# A nanobody against CheX

The target is chemotaxis protein CheX from Alicyclobacillus.

Target sequence: MEILSPMTELIDGIGNALGTVLPLPVSLGTPDVVDGAVYQPEMGVLVGVTGDFRGRIIIQASQSVFSSFGMNMYGMALEGDMLESFVGEIGNMIAGSTCTVISQKGLTLDITPPTVLVGHTKLSGFAHALKIPVDIDGVGELQVLLVLEEHLSQQ

Starting nanobody, numbered sequentially along the chain: QVQLQESGGGLVQPGGSLRLSCAASGRSPRIHMSSWFRQAPGKEREFVATAFWATGKIFYADSVQGRFTVSRDNAKNTVYLQMNSLKPEDTAVYYCAIFAFSPGERPPFYWGQGTQVTVSS

Predicted complex (target, then binder):
């Protein structure tokens, strides 16, 4: 008998959303805790999370990984501003699908509009983040970064 | 399952206008991306326009930029393509494509059956 934590539910929800939204087979690797600051690769999308968890979901990868998703869906290479908008949409879909799965388990989450990150970026202002490596069959790797606020209420 | 119904095609003179509609019905999923493609006889299908609704950005092929406009009506689950200043080169079957998420379905990209647009004097 296993007791699932809210964090386990969030990770499972993200895994389900990735497998549904992305056009290629995905495999989640072992989550790792990272401290202090994280350097982002070429591209990413940040979606804010509120409700039973508060924080940010960040999906990041190289430009070539995101462009490959576009090629699989449209049959054309996405570049520049179009690729940025596509990355924003991917992030919104994954985060939104995660919230839907989580709501079916009795937790409530809401998301903010996506913010697209372009170029190498340093993310700081948090004590801990959970980094989930994701292998995309035939394409490469993306990473999901969960930056969650600690729960403050014990009332 | 999502079903797409394109409408609004027809015969029009050069310089005229048409408005194509793409209505999504059945299970009413959230539409994340909407695209229009077209295919003329004997030619490969080509990109016309796409809208990314979460970021609010819309992109057009160079051949239609400034003449075509994508819009939507969320209450009706309908996407529109307003086509102005039509040219004989715009003659094609127009296809709507929608990226709509429904849990358990793959692929989440749906295509309509097409609607004919003919621009002829």
């Amino acid at each position: 008998m296993e007791i699932l934590s809210p964090m386990t539910e969030l990770i499972d929800g993200i895994g389900n959303a990735l497998g549904t939204v992305l056009p290629l087979p995905v495999s989640l690797g072992t989550p790792d805790v990272v401290d202090g600051a994280v350097y982002q690769p070429e591209m990413g999308v940040l979606v804010g999370v509120t409700g039973d968890f508060r924080g940010r979901i960040i999906i990041q990868a190289s430009q070539s990984v995101f462009s490959s998703f576009g090629m699989n869906m449209y049959g054309m290479a996405l570049e520049g501003d179009m690729l940025e908008s596509f990355v924003g949409e991917i992030g919104n879909m994954i985060a939104g699908s995660t919230c839907t799965v989580i709501s079916q388990k009795g937790l409530t989450l809401d998301i903010t509009p996506p913010t697209v990150l372009v170029g190498h970026t340093k993310l700081s202002g948090f004590a801990h983040a959970l980094k989930i490596p994701v292998d995309i069959d035939g394409v490469g790797e993306l990473q999901v970064l969960l930056v969650l606020e600690e729960h403050l209420s014990q009332q | 399952q999502v079903q797409l119904q394109e409408s609004g095609g027809g015969l029009v003179q050069p310089g005229g206008s048409l408005r194509l509609s793409c209505a999504a019905s059945g299970r009413s999923p959230r539409i994340h991306m909407s695209s229009w493609f077209r295919q003329a006889p004997g030619k490969e299908r080509e990109f016309v326009a796409t809208a990314f609704w979460a970021t609010g950005k819309i992109f057009y092929a160079d051949s239609v930029q400034g003449r075509f406009t994508v819009s939507r009506d969320n209450a009706k689950n309908t996407v529109y393509l307003q086509m102005n200043s039509l040219k004989p080169e715009d003659t094609a079957v127009y296809y709507c494509a929608i990226f709509a998420f429904s849990p358990g379905e793959r692929p989440p990209f749906y295509w309509g059956q097409g609607t004919q647009v003919t621009v002829s004097s």

The structures and binding effects described here were inferred by computation, not observed in experiments.

## CDR2 and the helix around target Phe86

Design 1 made the binder edits Phe52His, Thr55His and Phe59Met, and came out far behind the starting nanobody in the prediction. It had no reliable pose. Binder Phe52 had rested on target Met82, Ser85, Phe86 and Glu89, with Phe59 against target Asp81, Met82 and Ser85, and Thr55 against target Ser85 and Gly88. Losing both phenyl rings probably stripped nonpolar cover from this helix.

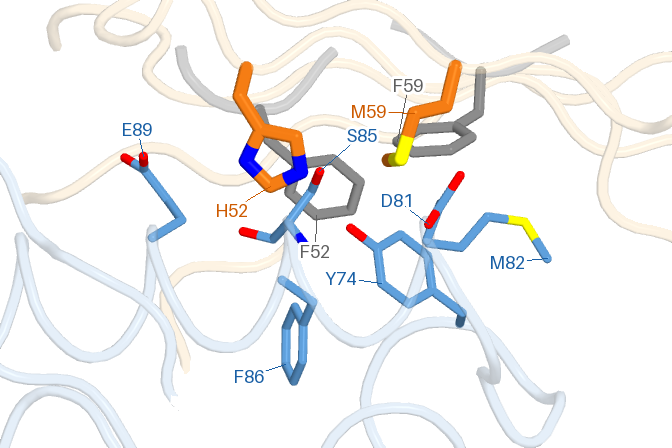
Phe52His and Phe59Met near target Met82, Ser85 and Phe86, with old side chains gray, new ones orange and target residues blue. Here and below, any dashes link polar atoms that lie close in one sampled model; the discussion ignores those that don't recur across predictions.

Design 2 combined Phe52Leu, Phe59Leu, Phe101Gly and Pro108Ser. The prediction put it far behind the start, with its placement uncertain. Leucine is hydrophobic but lacks a ring's broad, flat face. Glycine also removed the binder side chain that had covered target Thr20, Val21 and Ser97, so the loss had several possible sources.

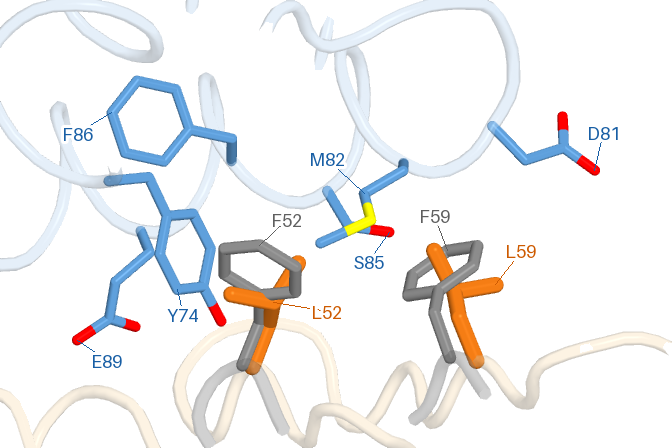
Phe52Leu and Phe59Leu beside target Asp81, Met82, Ser85 and Phe86.

With His32Phe, Met33His, Phe52Tyr and Phe101Met, design 3 came out far behind in the prediction and did not dock convincingly. Binder Met33 and Phe52 had both touched target Phe86 and Glu89. Their replacements brought polar groups that may have been costly to bury there. The starting nanobody remained the working design.

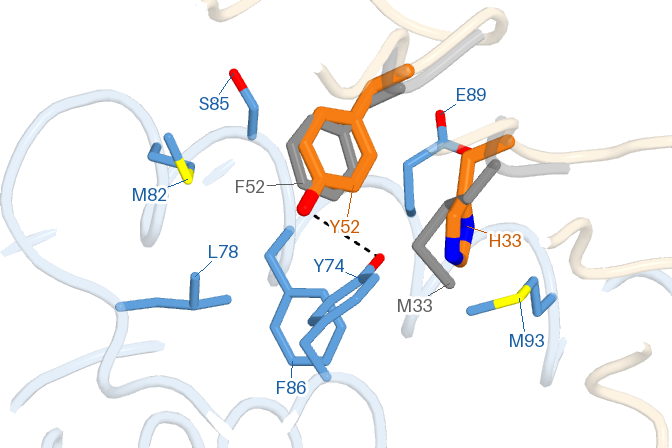
Phe52Tyr and Met33His near target Phe86, Glu89 and Met93.

## CDR1 and CDR3 around target Val21 and Met93

Design 4 introduced His32Tyr, Trp53Asn, Phe99Tyr and Phe101Val. It came out ahead in the prediction, and all four edits entered the working design. Binder Tyr99 kept the old ring's contacts with target Met73 and Met93 while adding a hydrogen bond to the backbone of target Val21, plausibly through its hydroxyl. Binder Tyr32 extended from target Met93 to Glu89 and Asn92, and Thr50 gained a hydrogen bond to target Tyr74. Binder Asn53 preserved a backbone bond to target Glu89, while Val101 only grazed the surface. No one edit could be credited.

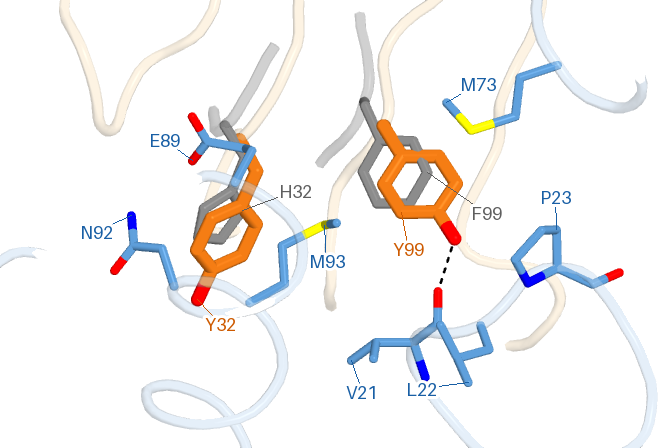
Phe99Tyr and His32Tyr among target Val21, Met73, Glu89 and Met93.

Thr55Val, Tyr99Phe and Pro108Arg left design 5 level with the working design in the prediction, and were not kept. Binder Phe99 lost the bond to target Val21 and the contact with Met73, and Arg108 found no steady partner. Binder Val55 traded a hydrogen bond with target Ser85 for contact with Gly88 and a backbone bond to Glu89. Gains and losses may have cancelled.

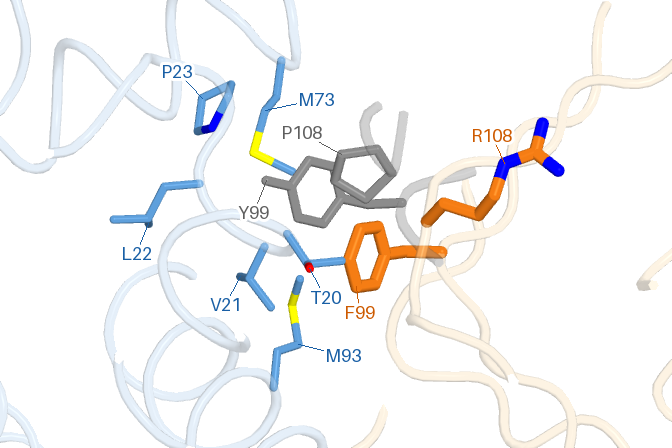
Tyr99Phe and Pro108Arg near target Val21, Met73 and Met93.

Design 6, carrying Met33Phe, Asn53Gly, Ile58Thr and Pro108Lys, came out behind in the prediction. Binder Phe33 reached target Tyr74 but gave up methionine's contacts with Met73 and Glu89, and neighbouring Tyr32 lost target Glu89 and Asn92. A rigid ring may have fitted less well than a flexible chain. Binder Gly53 kept its backbone bond, while Thr58 and Lys108 made no lasting contact.

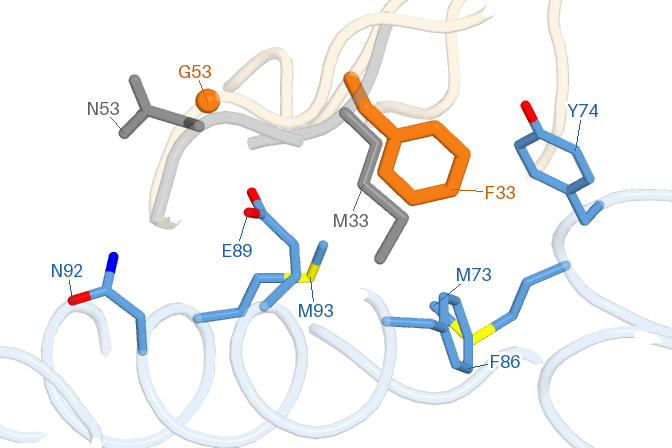
Met33Phe and Asn53Gly near target Met73, Tyr74, Phe86 and Glu89.

The edits in design 7 were Val101Lys, Pro107Ala and Pro108Lys. It came out ahead in the prediction and became the working design. Unlike the proline it replaced, binder Ala107 met target Val21 and formed a backbone-to-backbone hydrogen bond with Thr20. Proline has no amide hydrogen and restricts the chain, so removing the pair may have let CDR3 settle closer. Binder Lys101 lay against target Thr20 and Val21, though Lys108 had no steady contact. Elsewhere, binder Arg30 and Arg106 bonded to the backbones of target Gly96 and Leu22, respectively.

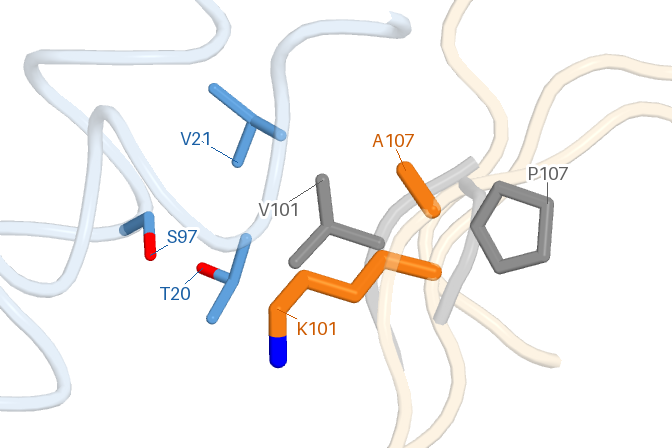
Val101Lys and Pro107Ala beside target Thr20, Val21 and Ser97.

## The surface around target Met73, Tyr74 and Phe86

Design 8 tested Arg30Ile, Phe52Asn, Tyr99Gly and Phe109Leu. In the prediction it fell far behind the working design and lacked a dependable pose. The edits removed binder rings from target Phe86, Met73 and Met93, along with the arginine that had bonded to target Gly96. The smaller replacements probably left too much nonpolar surface uncovered.

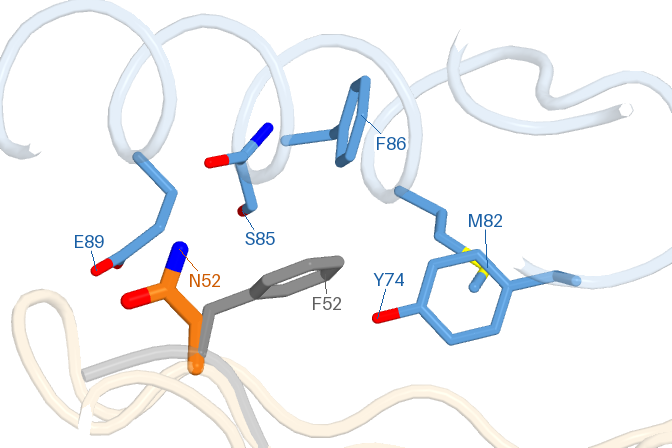
Phe52Asn, with the variant laid onto the earlier design's pose, near target Met82, Phe86 and Glu89.

Tyr32Arg, Phe52Trp, Phe59Tyr and Phe109Val put design 9 far behind in the prediction, with no trustworthy placement. Binder positions 52 and 59 stayed aromatic, but larger rings may have crowded target Met82 and Ser85. The rings that had met target Met93 and Met73 disappeared at the same time, which left the cause unresolved.

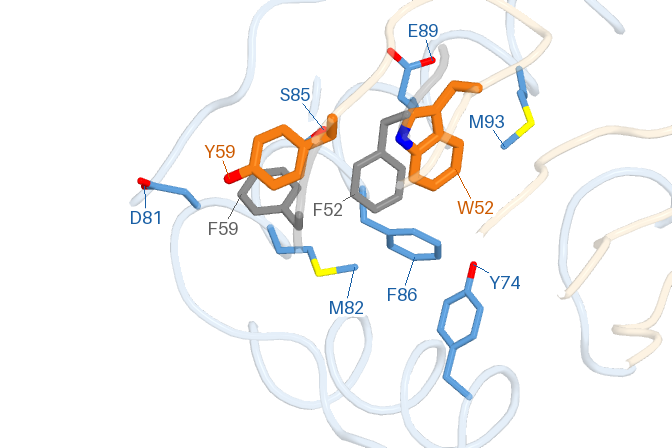
Phe52Trp and Phe59Tyr near target Asp81, Met82, Ser85 and Phe86.

Design 10 paired Met33Phe with Tyr99Phe and came out behind in the prediction. Binder Phe33 held target Met73 and Tyr74 but lost Phe86 and Glu89, while Phe99 lost the bond to target Val21. As in design 6, binder Tyr32 also left target Glu89. Since Tyr99Phe had been tolerated in design 5, the ring at position 33 was the likelier cause.

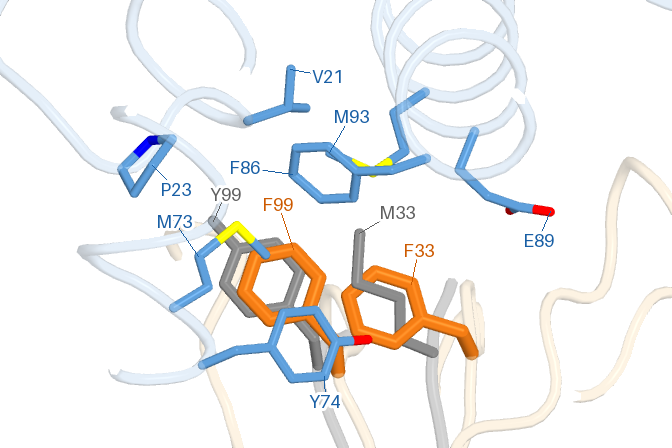
Met33Phe and Tyr99Phe among target Val21, Met73, Tyr74 and Phe86.

Design 11 brought together Thr55Ser and Phe109Trp. It came out ahead in the prediction, and both edits were carried forward. Binder Trp109 spanned target Met73 and Tyr74, where phenylalanine had reached only Met73, and Phe52 also gained contact with target Tyr74. Binder Ser55 only brushed the target, and Arg30 let go of target Gly96. The wider indole ring was a plausible source of the gain, although it was not tested alone.

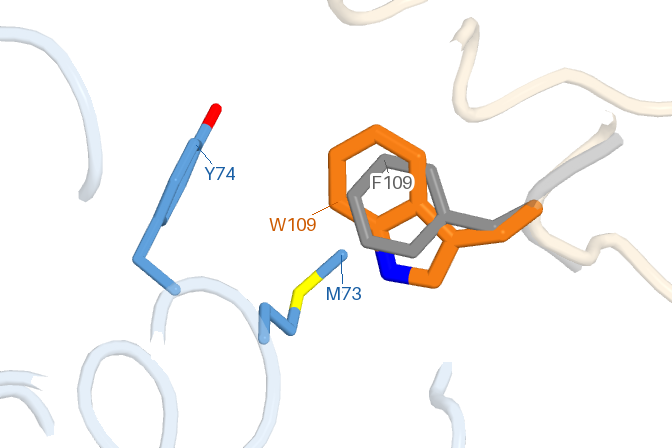
Phe109Trp beside target Met73 and Tyr74.

## CDR1 and CDR2 between target Tyr74 and Glu89

Design 12 applied Tyr32His, Met33Ile and Thr50Tyr, landing far behind the working design in the prediction. Its pose was unresolved. Binder Thr50 had hydrogen-bonded to target Tyr74, and a bulky ring may not have fitted in its place. Branched isoleucine may also have lacked methionine's reach across target Met73, Tyr74, Phe86 and Glu89.

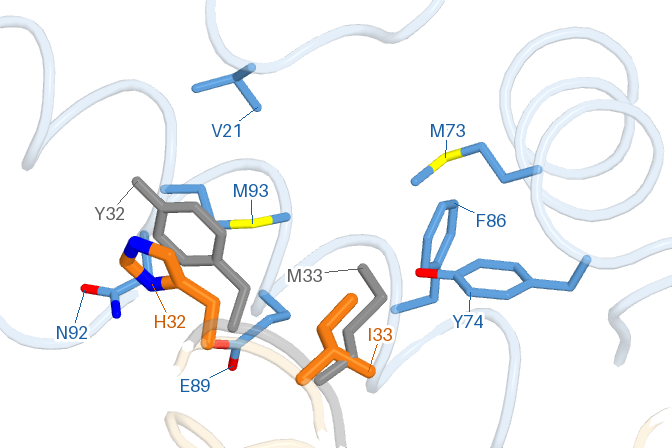
Met33Ile and Tyr32His near target Tyr74, Phe86, Glu89 and Met93.

With Thr50Pro, Phe52Pro and Tyr99Phe, design 13 came out far behind in the prediction, and no credible complex emerged. The edits removed the binder hydroxyls available to target Tyr74 and Val21, as well as the ring over target Phe86. Two nearby prolines could also have distorted CDR2.

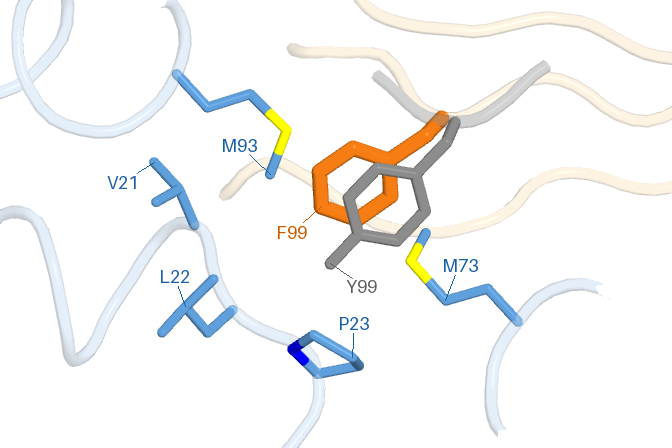
Tyr99Phe, with the variant laid onto the earlier design's pose, near target Val21, Met73 and Met93.

Design 14 contained Tyr32Arg, Phe52Glu and Ala107Pro. The prediction placed it far behind, without a settled pose. Binder Glu52 would have put a negative charge beside target Glu89 and the nonpolar Met82 and Phe86. Arginine replaced the ring on target Met93, and proline may have disrupted the binder's backbone bond to target Thr20.

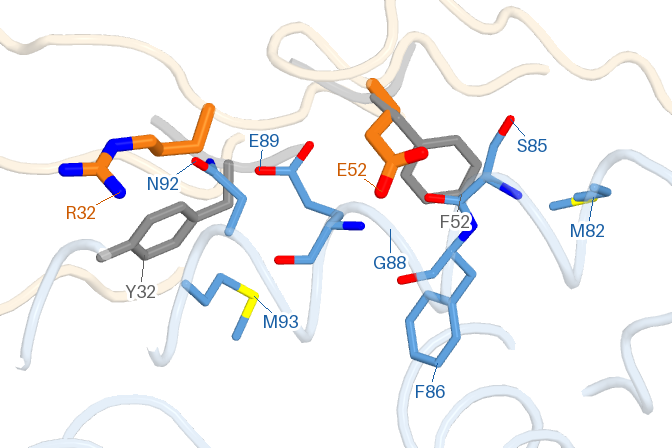
Phe52Glu and Tyr32Arg, with the variant laid onto the earlier design's pose, near target Phe86, Glu89 and Met93.

Tyr32Met, Met33Ala, Phe52Pro and Ala54Pro made up design 15, which came out far behind in the prediction and could not be placed reliably. Shrinking binder positions 33 and 52 probably exposed target Tyr74 and Phe86. Binder Ala54 had bonded to target Glu89 through its backbone, and proline has no amide hydrogen to offer that carboxylate.

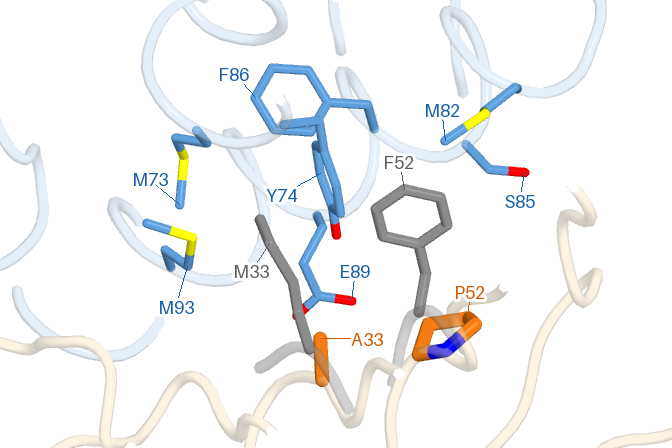
Phe52Pro and Met33Ala, with the variant laid onto the earlier design's pose, near target Tyr74, Phe86 and Glu89.

## Hydrogen bonds at target Val21 and Tyr74

Design 16 used Ser35Asn and Tyr99Trp. It came out even with the working design in the prediction and was not adopted. Binder Trp99 retained the bond to target Val21, presumably through its ring NH, and added contact with Pro23. Binder Asn35 hydrogen-bonded to target Tyr74, which serine had only grazed. However, binder Phe52 and Trp109 both lost that tyrosine, perhaps offsetting the gains.

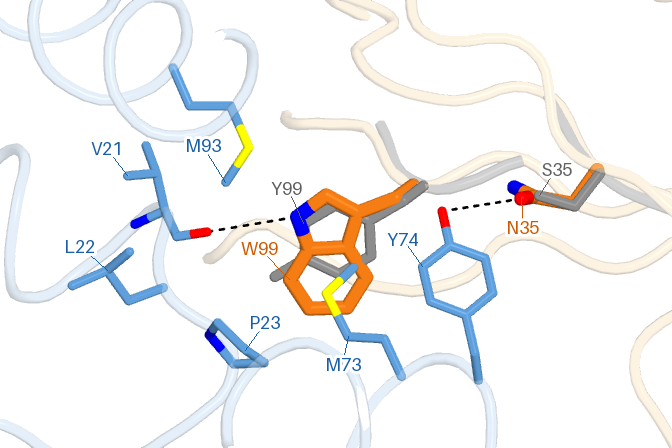
Tyr99Trp and Ser35Asn among target Val21, Pro23, Met73 and Tyr74.

Thr50Leu, Ser55Gly and Tyr99Phe left design 17 behind in the prediction. Binder Leu50 touched target Tyr74 and Met82 but could not keep threonine's hydrogen bond. Binder Phe99 lost its bond to target Val21, Gly55 made no steady contact, and Met33 and Phe52 lost target Tyr74. New bonds from binder Ser35 to target Tyr74 and from Trp109 to the backbone of target Met73 apparently did not compensate.

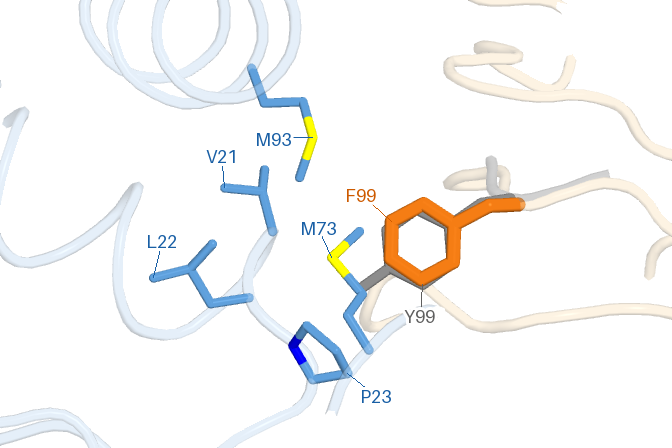
Tyr99Phe near target Val21, Pro23, Met73 and Met93.

Design 18 combined Thr50Val, Asn53His, Lys101Ile and Ala107Arg, and came out far behind in the prediction. Valine resembles threonine in shape but lacks the hydroxyl, so binder Val50 touched target Tyr74 without bonding to it. Binder Arg107 lost alanine's contacts with target Thr20 and Val21, and Arg106 lost its bond to target Leu22. Binder His53 and Ile101 changed little. The drop plausibly reflected loosening at both CDR2 and CDR3.

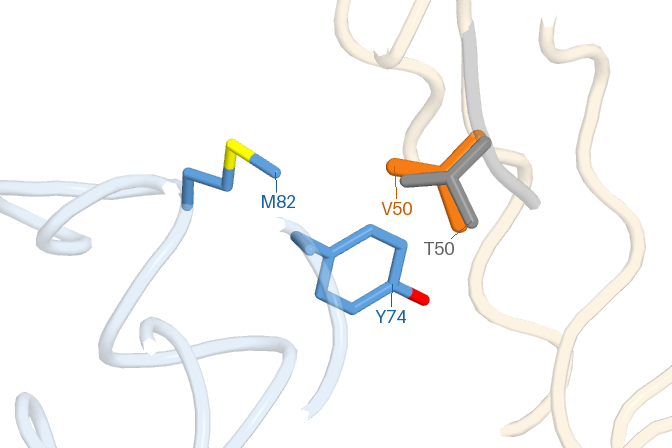
Thr50Val beside target Tyr74 and Met82.

## The assembled interface

Design 11 was the best overall and came out far ahead of the start in the prediction, with a confidently modelled interface. It carried His32Tyr, Trp53Asn, Thr55Ser, Phe99Tyr, Phe101Lys, Pro107Ala, Pro108Lys and Phe109Trp.

Final sequence: QVQLQESGGGLVQPGGSLRLSCAASGRSPRIYMSSWFRQAPGKEREFVATAFNASGKIFYADSVQGRFTVSRDNAKNTVYLQMNSLKPEDTAVYYCAIYAKSPGERAKWYWGQGTQVTVSS

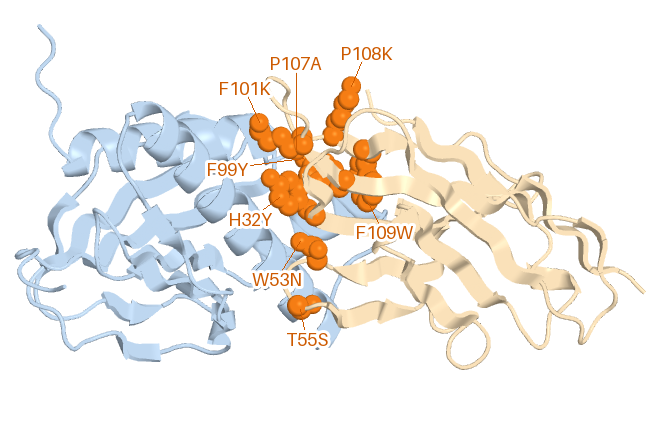
The whole final complex, with the target pale blue, the binder pale orange and side chains that differ from the start as orange spheres.

The predictions favored broad nonpolar cover over target Met73, Tyr74, Met82, Phe86 and Met93. On the binder, this meant phenylalanine at 52 and 59, flexible methionine at 33, tyrosine at 32 and tryptophan at 109, supported by framework Phe37 and Phe47. Every design that replaced Phe52 fell far behind, although it was never edited alone and Phe59 only ever changed alongside it.

They also favored well-placed hydrogen bonds. Small, polar Thr50 suited target Tyr74, while tyrosine or tryptophan at binder position 99 could both cover target Met93 and bond to the Val21 backbone. The backbone of binder residues 53 and 54 engaged target Glu89. In CDR3, Arg106 bonded to the backbones of target Gly19 and Leu22, and small Ala107 to that of target Thr20.

Binder positions 55, 101 and 108 appeared more tolerant. The predictions argued against replacing Phe52, putting a ring at 33, exchanging Thr50 for a nonpolar or bulky residue, or placing proline or arginine at 107, though each of these lessons rested on edits made in combination.